Mutations in a minibinder directed against a Bacillota mRNA interferase

The target was an mRNA interferase from Bacillota: MSDCVMRGDIFYASLNHGIGSEQRGYRPVLIIQNNMGNKFSPTVIVAVITGKVHYKARLPTHCLLNLSPTLSIPSMVLLEQIITIDKRRLKKYAGRISEEEIILINKALSVSLGLEGL

The starting minibinder had the sequence: QRKRITAAQFAERAKKKLPDNPRVQEAGQEILDLLAQPGISESDRKLANIFANFYASLFDRAEGDPEEQAGLLEGFLQTARVILRQ

This is the structural model for those sequences.
């Protein structure tokens, strides 16, 4: 359990190969994959986190989170920028989002992926 | 430490602070209309208030930049739409 990546965790990850608007480099990511996948798969599904919180927060897929003790600045999860990465790209554990933030993320993901009413 | 406000208080304060800004007036009013819907659960109302405080903090830090303030209120409107969907 403590050795397993869990949904709602934040890690710094090595995102070496981005194209266009994709995020690159050593960046915080939010684990959004279910925990059975987190336990048994060599890959994880993550959403990119950015500190650029300005006008781009106009999309319902952009969740502004208060991650001050977890991250040093207010941060935005970009739920339209979900990617699958190898677990080996996950480097430093950076913390975990709050229960309230998990609820918002779930609601926003349902909108982003067209899962409303399912 | 900041005073805690409700989502309604944030929207009303923003409209009052930027009375001639049509983006702020429109977004603020839409937030108030969402909050006025019947059937909003107490948990969703509390969730909206939590994120309103976070946005209000950023809104206050953007004093003197009405375009950024408008964008922040519009950002909260998007979050409120997600939380308060019916």
């Amino acid at each position: 359990m403590s050795d397993c990546v869990m949904r709602g965790d934040i890690f710094y990850a090595s995102l070496n190969h981005g194209i266009g608007s994709e995020q690159r480099g050593y960046r915080p990511v939010l684990i959004i994959q279910n925990n059975m996948g987190n336990k048994f798969s060599p890959t994880v599904i993550v959403a990119v986190i950015t500190g650029k919180v300005h006008y781009k927060a106009r999309l319902p897929t952009h969740c502004l989170l208060n991650l001050s003790p977890t991250l040093s600045i207010p941060s935005m999860v970009l739920l339209e920028q979900i990617i699958t990465i190898d677990k080996r790209r996950l480097k430093k554990y950076a913390g975990r989002i709050s229960e309230e933030e998990i609820i918002l993320i779930n609601k926003a993901l349902s909108v982003s992926l067209g899962l409303e009413g399912l | 430490q900041r005073k805690r406000i409700t989502a309604a208080q944030f929207a009303e304060r923003a409209k009052k602070k930027l009375p001639d800004n049509p983006r702020v007036q429109e977004a603020g009013q839409e937030i108030l209309d969402l909050l006025a819907q019947p059937g909003i659960s107490e948990s969703d109302r509390k969730l909206a208030n939590i994120f309103a405080n976070f946005y209000a903090s950023l809104f206050d830090r953007a004093e003197g930049d009405p375009e950024e303030q408008a964008g922040l209120l519009e950002g909260f409107l998007q979050t409120a739409r997600v939380i308060l969907r019916q």

All structures and binding effects described here were predicted by computation rather than measured.

(1) After p.Asp44Asn + p.Phe54Tyr + p.Leu58Arg in the binder, the complex was predicted to form far less readily. Binder Asp44 had formed a salt bridge with target Lys107, while binder Phe54 and Leu58 had rested against target Leu64. The mutant could not be placed reliably, but arginine was plausibly a poor match for that nonpolar surface.

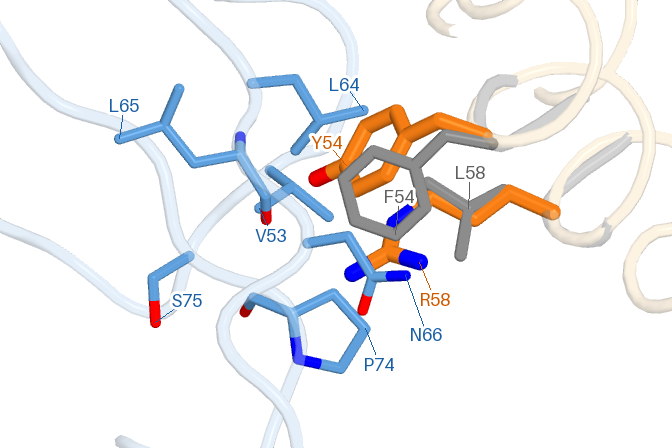
Mutations p.Phe54Tyr + p.Leu58Arg are overlaid on the parent pose near target Leu64, Asn66 and Pro74, with old side chains gray, new ones orange and target residues blue. Each close-up shows one of several predicted models, with close polar atoms joined by dashes; some don't hold up in repeat predictions, and the text doesn't count them.

(2) Predicted affinity following p.Phe51Ile + p.Glu68Pro + p.Ile83Met turned out much lower. Binder Phe51 and Ile83 had shared target Leu104, and binder Glu68 had met target His54. No dependable pose emerged. Altered packing around the leucine may have contributed, as may proline in helix 4.

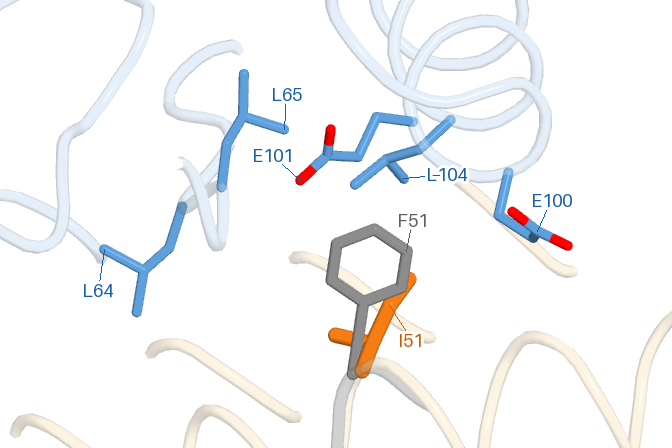
Mutation p.Phe51Ile is overlaid on the parent pose near target Glu101 and Leu104.

(3) Once p.Leu47Lys + p.Glu68Asp + p.Glu74Leu was introduced, the binder was expected to bind far worse. Binder Leu47 had lain against target Glu100, so lysine might have offered a complementary charge, but the mutant's placement was too uncertain to reveal what happened.

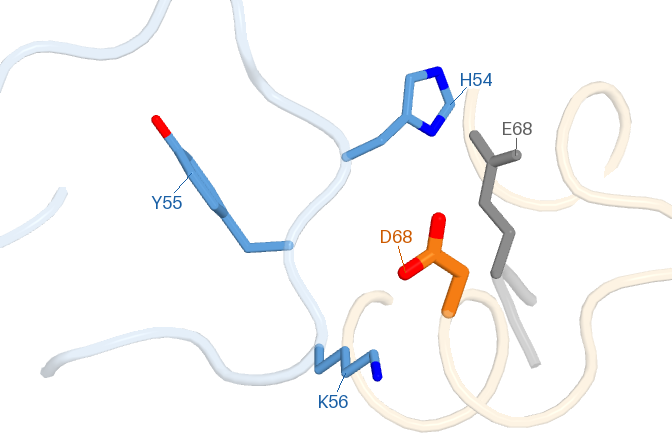
Mutation p.Glu68Asp is shown with target His54, Tyr55 and Lys56.

(4) With p.Pro19Lys + p.Phe54Gln + p.Tyr55Trp, modelled binding came out stronger, and this mutant became the parent sequence. In helix 3, Trp55 kept tyrosine's contact with target Leu64 and also reached target Met76, suggesting that the larger ring covered this hydrophobic patch more fully. Binder Gln54 only grazed target Leu64, Asn66 and Glu101, and binder Lys19, in a loop, made no lasting contact.

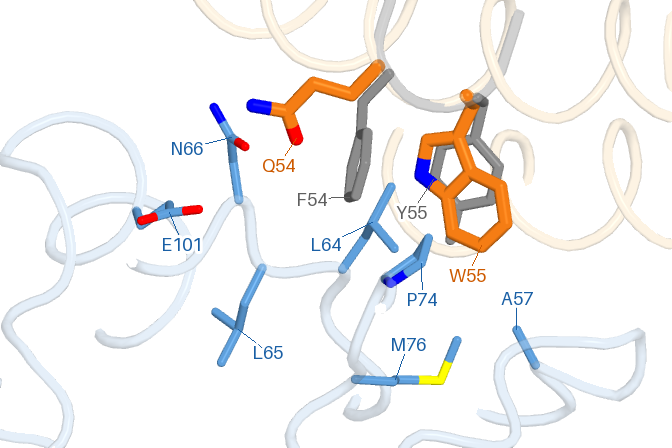
Mutations p.Phe54Gln + p.Tyr55Trp are shown with target Leu64, Asn66 and Met76.

(5) The next mutant, p.Ile31Val + p.Ile50Phe + p.Asp65Asn, was computed to be a looser binder than the parent sequence. Binder Phe50 met target Glu100 as isoleucine had, and the other mutated sites made no stable contact. The binder shifted, its Gln78 gaining hydrogen bonds to the target backbone while its Leu58 left target Leu64 and Pro74. The lost packing may have outweighed the new bonds.

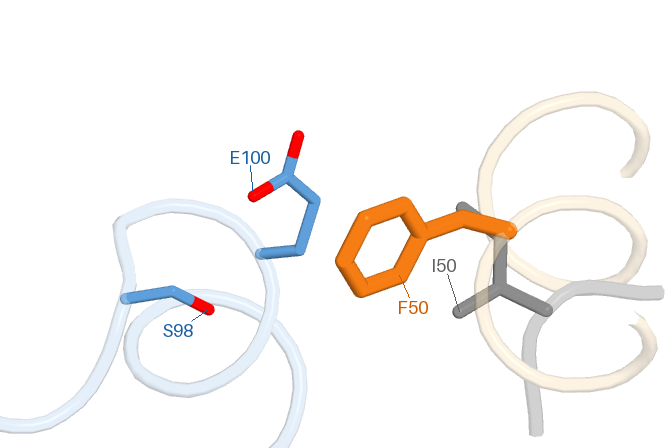
Mutation p.Ile50Phe is shown with target Ser98 and Glu100.

(6) For p.Asp44Glu + p.Glu74Val + p.Ile83Val, predicted binding deteriorated relative to the parent sequence. Although it preserved the charge, binder Glu44 lost the salt bridge to target Lys107. In helix 4, the shorter Val83 only brushed target Leu104, against which isoleucine had packed. Either loss could have mattered.

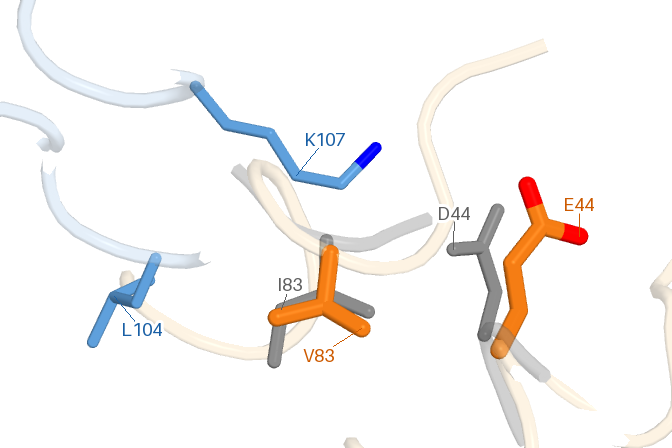
Mutations p.Asp44Glu + p.Ile83Val are shown with target Leu104 and Lys107.

(7) After p.Ile50Phe + p.Leu72Tyr + p.Gln78Val, the complex was predicted to form more readily, and all three mutations were carried forward. Binder Val78 lay along target Ala57, Arg58 and Leu59, where glutamine had spanned Arg58 to Pro60; a compact nonpolar side chain may have suited this loop. Binder Phe50 still met target Glu100, and binder Tyr72 scarcely reached target Val53. Since mutant 5 also carried Phe50, that residue did not guarantee a gain.

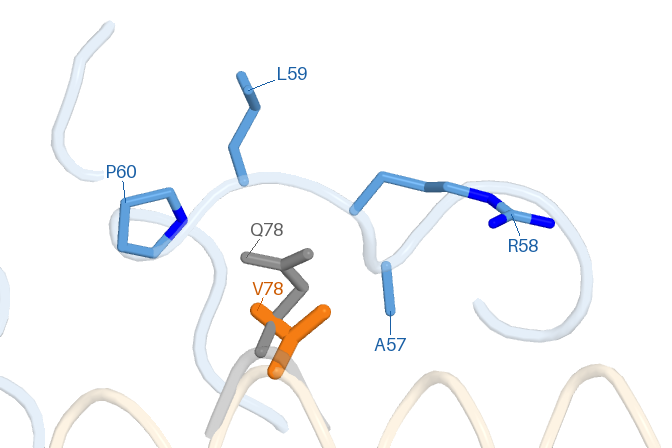
Mutation p.Gln78Val is shown with target Ala57, Arg58, Leu59 and Pro60.

(8) Computed affinity following p.Ser57Asn + p.Glu68Arg + p.Arg81Glu turned out much lower. Binder Glu81 gained a salt bridge to target Arg58, but the pose moved, separating binder Trp55 from target Met76 and binder Leu58 from target Leu64 and Pro74. As in mutant 5, a new polar interaction apparently could not replace hydrophobic packing.

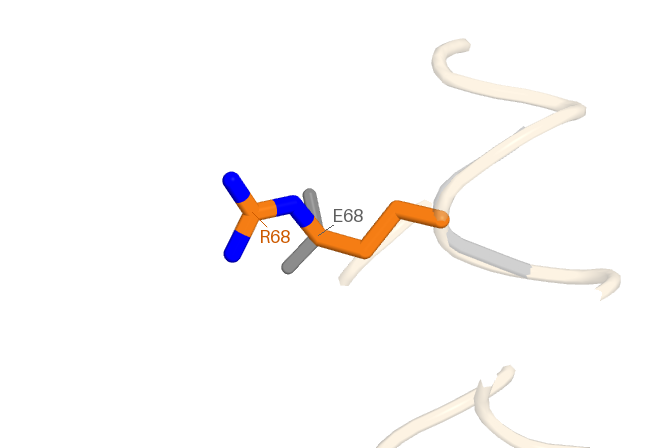
Mutation p.Glu68Arg is shown with the parent binder overlaid on the mutant's pose.

(9) Once p.Leu58Phe + p.Glu68Tyr + p.Tyr72Ile was made, the binder was expected to bind far worse. Binder Phe58 retained target Leu64 and Pro74, and binder Tyr68 settled against target His54. However, binder Trp55 and Val78 lost target Met76 and Leu59, respectively. These modest differences did not explain so large a decline.

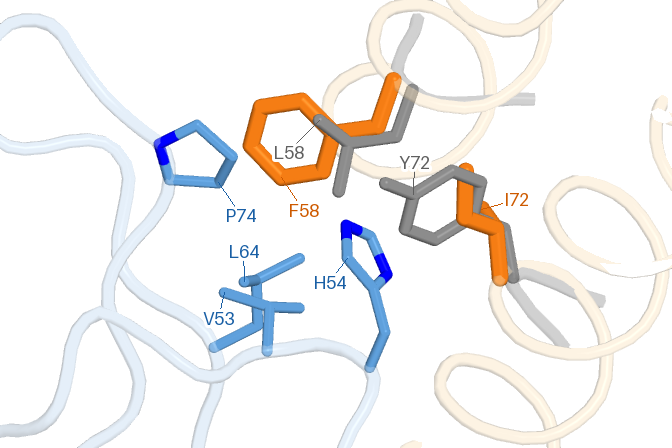
Mutations p.Leu58Phe + p.Tyr72Ile are shown with target Val53, Leu64 and Pro74.

(10) With p.Leu58Asp + p.Val78Tyr + p.Ile83Asp, modelled binding came out far weaker than for the parent sequence, and no credible pose was found. Aspartates replaced side chains that had covered target Leu64, Pro74 and Leu104, where burying a charge would probably be costly. Binder Tyr78 may also have crowded the target loop.

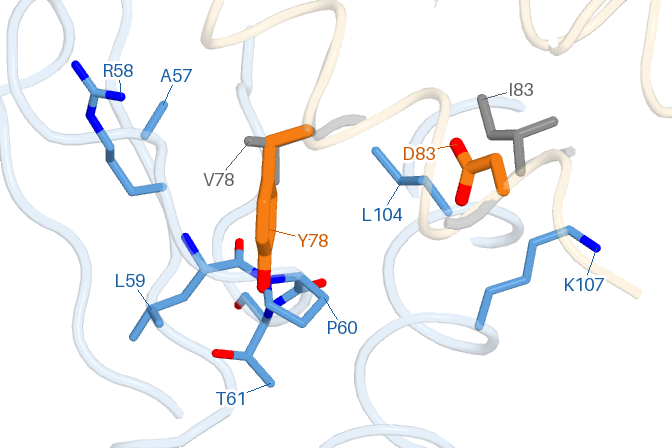
Mutations p.Val78Tyr + p.Ile83Asp are overlaid on the parent pose near target Arg58, Pro60 and Leu104.

(11) The combination p.Leu47Glu + p.Trp55Tyr + p.Arg85Lys gave what was predicted to be a much looser binder, with no reliable placement. Binder Leu47 had touched target Glu100 and Ile103, so glutamate risked charge repulsion. Tyrosine offered less surface than binder Trp55, which had spanned target Val53, Ala57, Leu64 and Met76, and lysine may have disturbed the salt bridge to target Glu116.

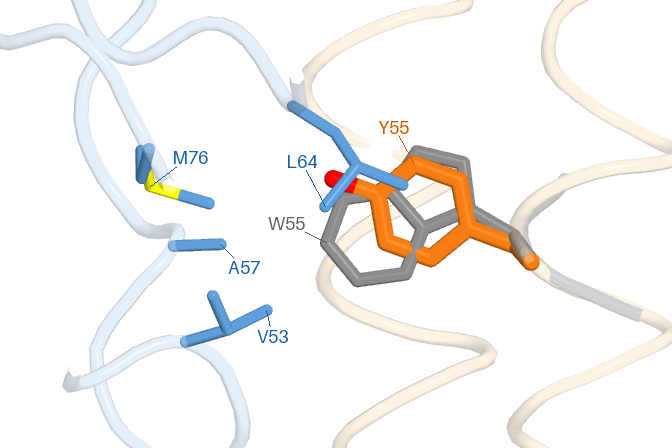
Mutation p.Trp55Tyr is overlaid on the parent pose near target Val53, Ala57, Leu64 and Met76.

(12) For p.Asp44Glu + p.Tyr72Leu + p.Glu74Asp, predicted binding deteriorated sharply. Binder Leu72 gained contact with target Tyr55, but the parent's salt bridges from Asp44 to target Lys107 and from Glu74 to target Arg58 both disappeared. Side-chain length, as well as charge, seemed to govern these pairings.

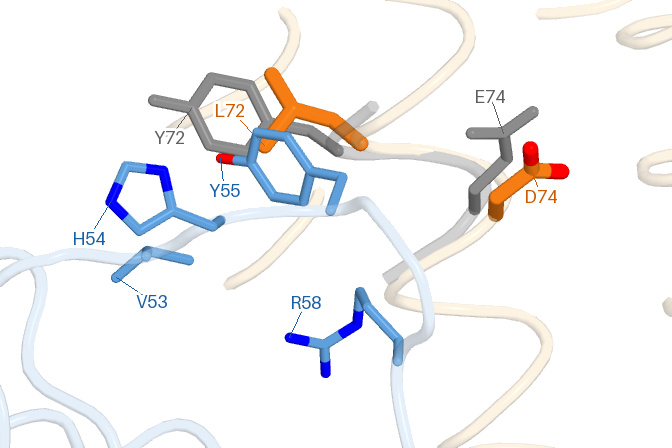
Mutations p.Tyr72Leu + p.Glu74Asp are shown with target Val53, Tyr55 and Arg58.

(13) After p.Phe50Leu + p.Trp55Lys + p.Arg61Tyr, the complex was expected to form far less readily. Its geometry remained uncertain, but exchanging the binder's broad indole ring for a flexible, charged chain probably deprived target Leu64 and Met76 of a nonpolar partner.

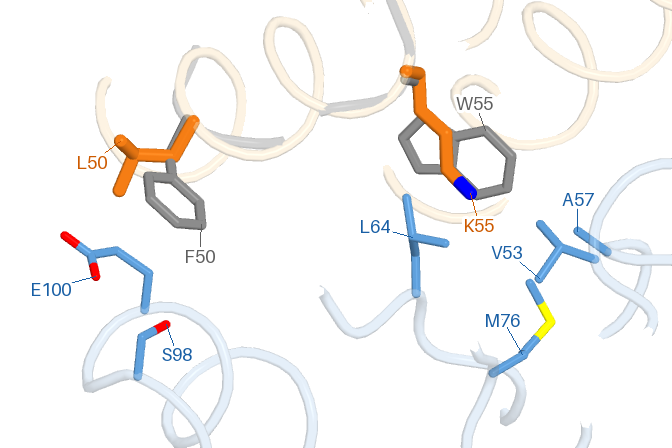
Mutations p.Phe50Leu + p.Trp55Lys are overlaid on the parent pose near target Leu64, Met76 and Glu100.

(14) Predicted affinity following p.Phe51Ser + p.Glu68Arg + p.Gly71Asp turned out higher, making this mutant the parent sequence. Binder Ser51 only skimmed target Leu104, but binder Leu47 and Phe50 now reached that leucine, perhaps using room vacated by the ring. Binder Arg68 leaned on target His54, unlike in mutant 8, while binder Asp71 had no stable partner. The gain came despite loss of the salt bridge between binder Asp44 and target Lys107.

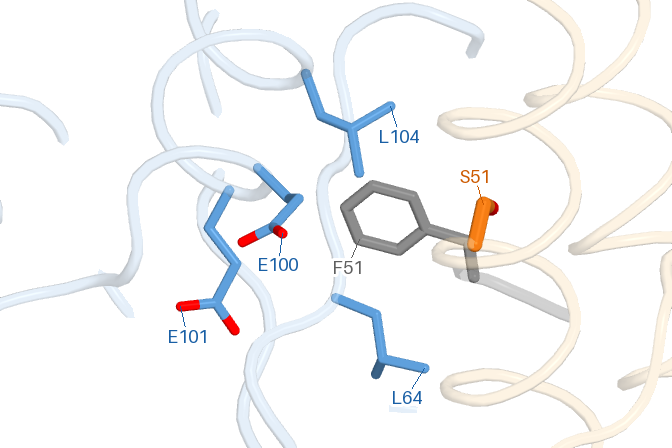
Mutation p.Phe51Ser is shown with target Glu100, Glu101 and Leu104.

(15) Once p.Arg2Ile + p.Gly75Gln + p.Arg85His was introduced, the binder was predicted to bind about equally well, and the parent sequence was kept. Where the backbone of binder Gly75 had hydrogen-bonded to target Arg58, glutamine lay against that arginine and bonded to the backbone of target Leu59. Binder Asp71 gained a salt bridge to target Arg58, whereas binder His85 lacked the one to target Glu116. These changes may have cancelled out.

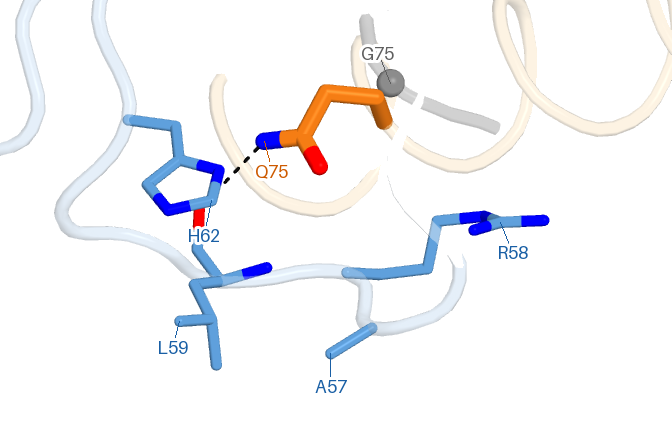
Mutation p.Gly75Gln is shown with target Arg58, Leu59 and His62.

(16) With p.Arg2Tyr + p.Trp55Lys + p.Val82Met, computed binding came out far weaker than for the parent sequence. Binder Lys55 touched target Leu64 and hydrogen-bonded to its backbone, but binder Gln54 lost those same interactions. Binder Met82 met target Lys107 and Ala108, giving up valine's contacts with target Pro60 and Val111. The flexible replacements probably fitted these surfaces less closely.

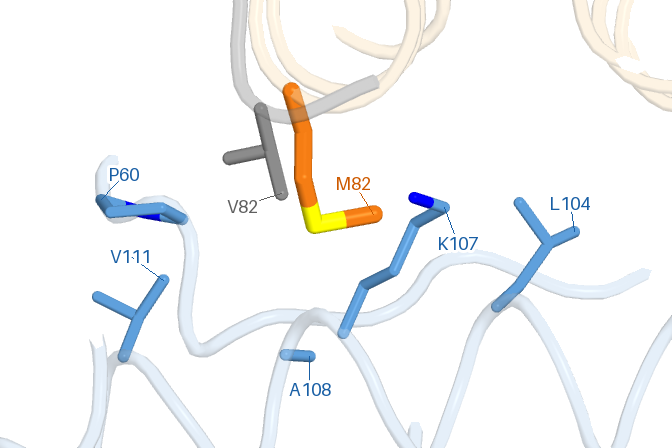
Mutation p.Val82Met is shown with target Pro60, Lys107, Ala108 and Val111.

The best design was mutant 14, which combined the mutations of mutants 4, 7 and 14 and was predicted to bind far better than the starting minibinder, through a confidently modelled interface.

Its sequence was: QRKRITAAQFAERAKKKLKDNPRVQEAGQEILDLLAQPGISESDRKLANFSANQWASLFDRAEGDPERQADYLEGFLVTARVILRQ

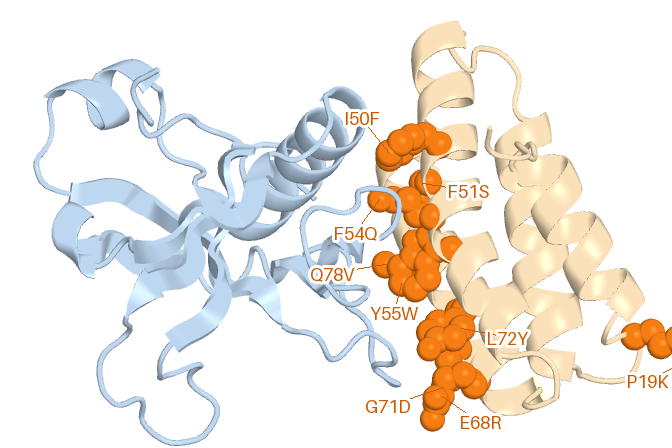
The final complex is shown with the target pale blue, the binder pale orange and side chains that differ from the start as orange spheres.

Because the mutations came in groups, preferences at single positions remained inferences. On binder helix 3, the predictions favored a large aromatic Trp55 and an aliphatic Leu58 around target Leu64, together with nonpolar Leu47 and Phe50 against target Glu100 and Leu104 and a small neighbor at position 51. Binder Gln54 supplied hydrogen bonds to target Glu101 and the Leu64 backbone. On helix 4, they favored compact hydrophobic residues: Val78 against target Arg58 and Pro60, Val82 against target Pro60 and Val111, and Ile83 against target Leu104. Around this core, binder Arg68 and Tyr72 met target His54, binder Gly75 and Thr79 hydrogen-bonded to target Arg58, and binder Arg85 paired with target Glu116. The predictions disfavored mutants that placed charge at binder positions 47, 55, 58 or 83, or that gained polar contacts while drawing binder Leu58 away from target Leu64 and Pro74.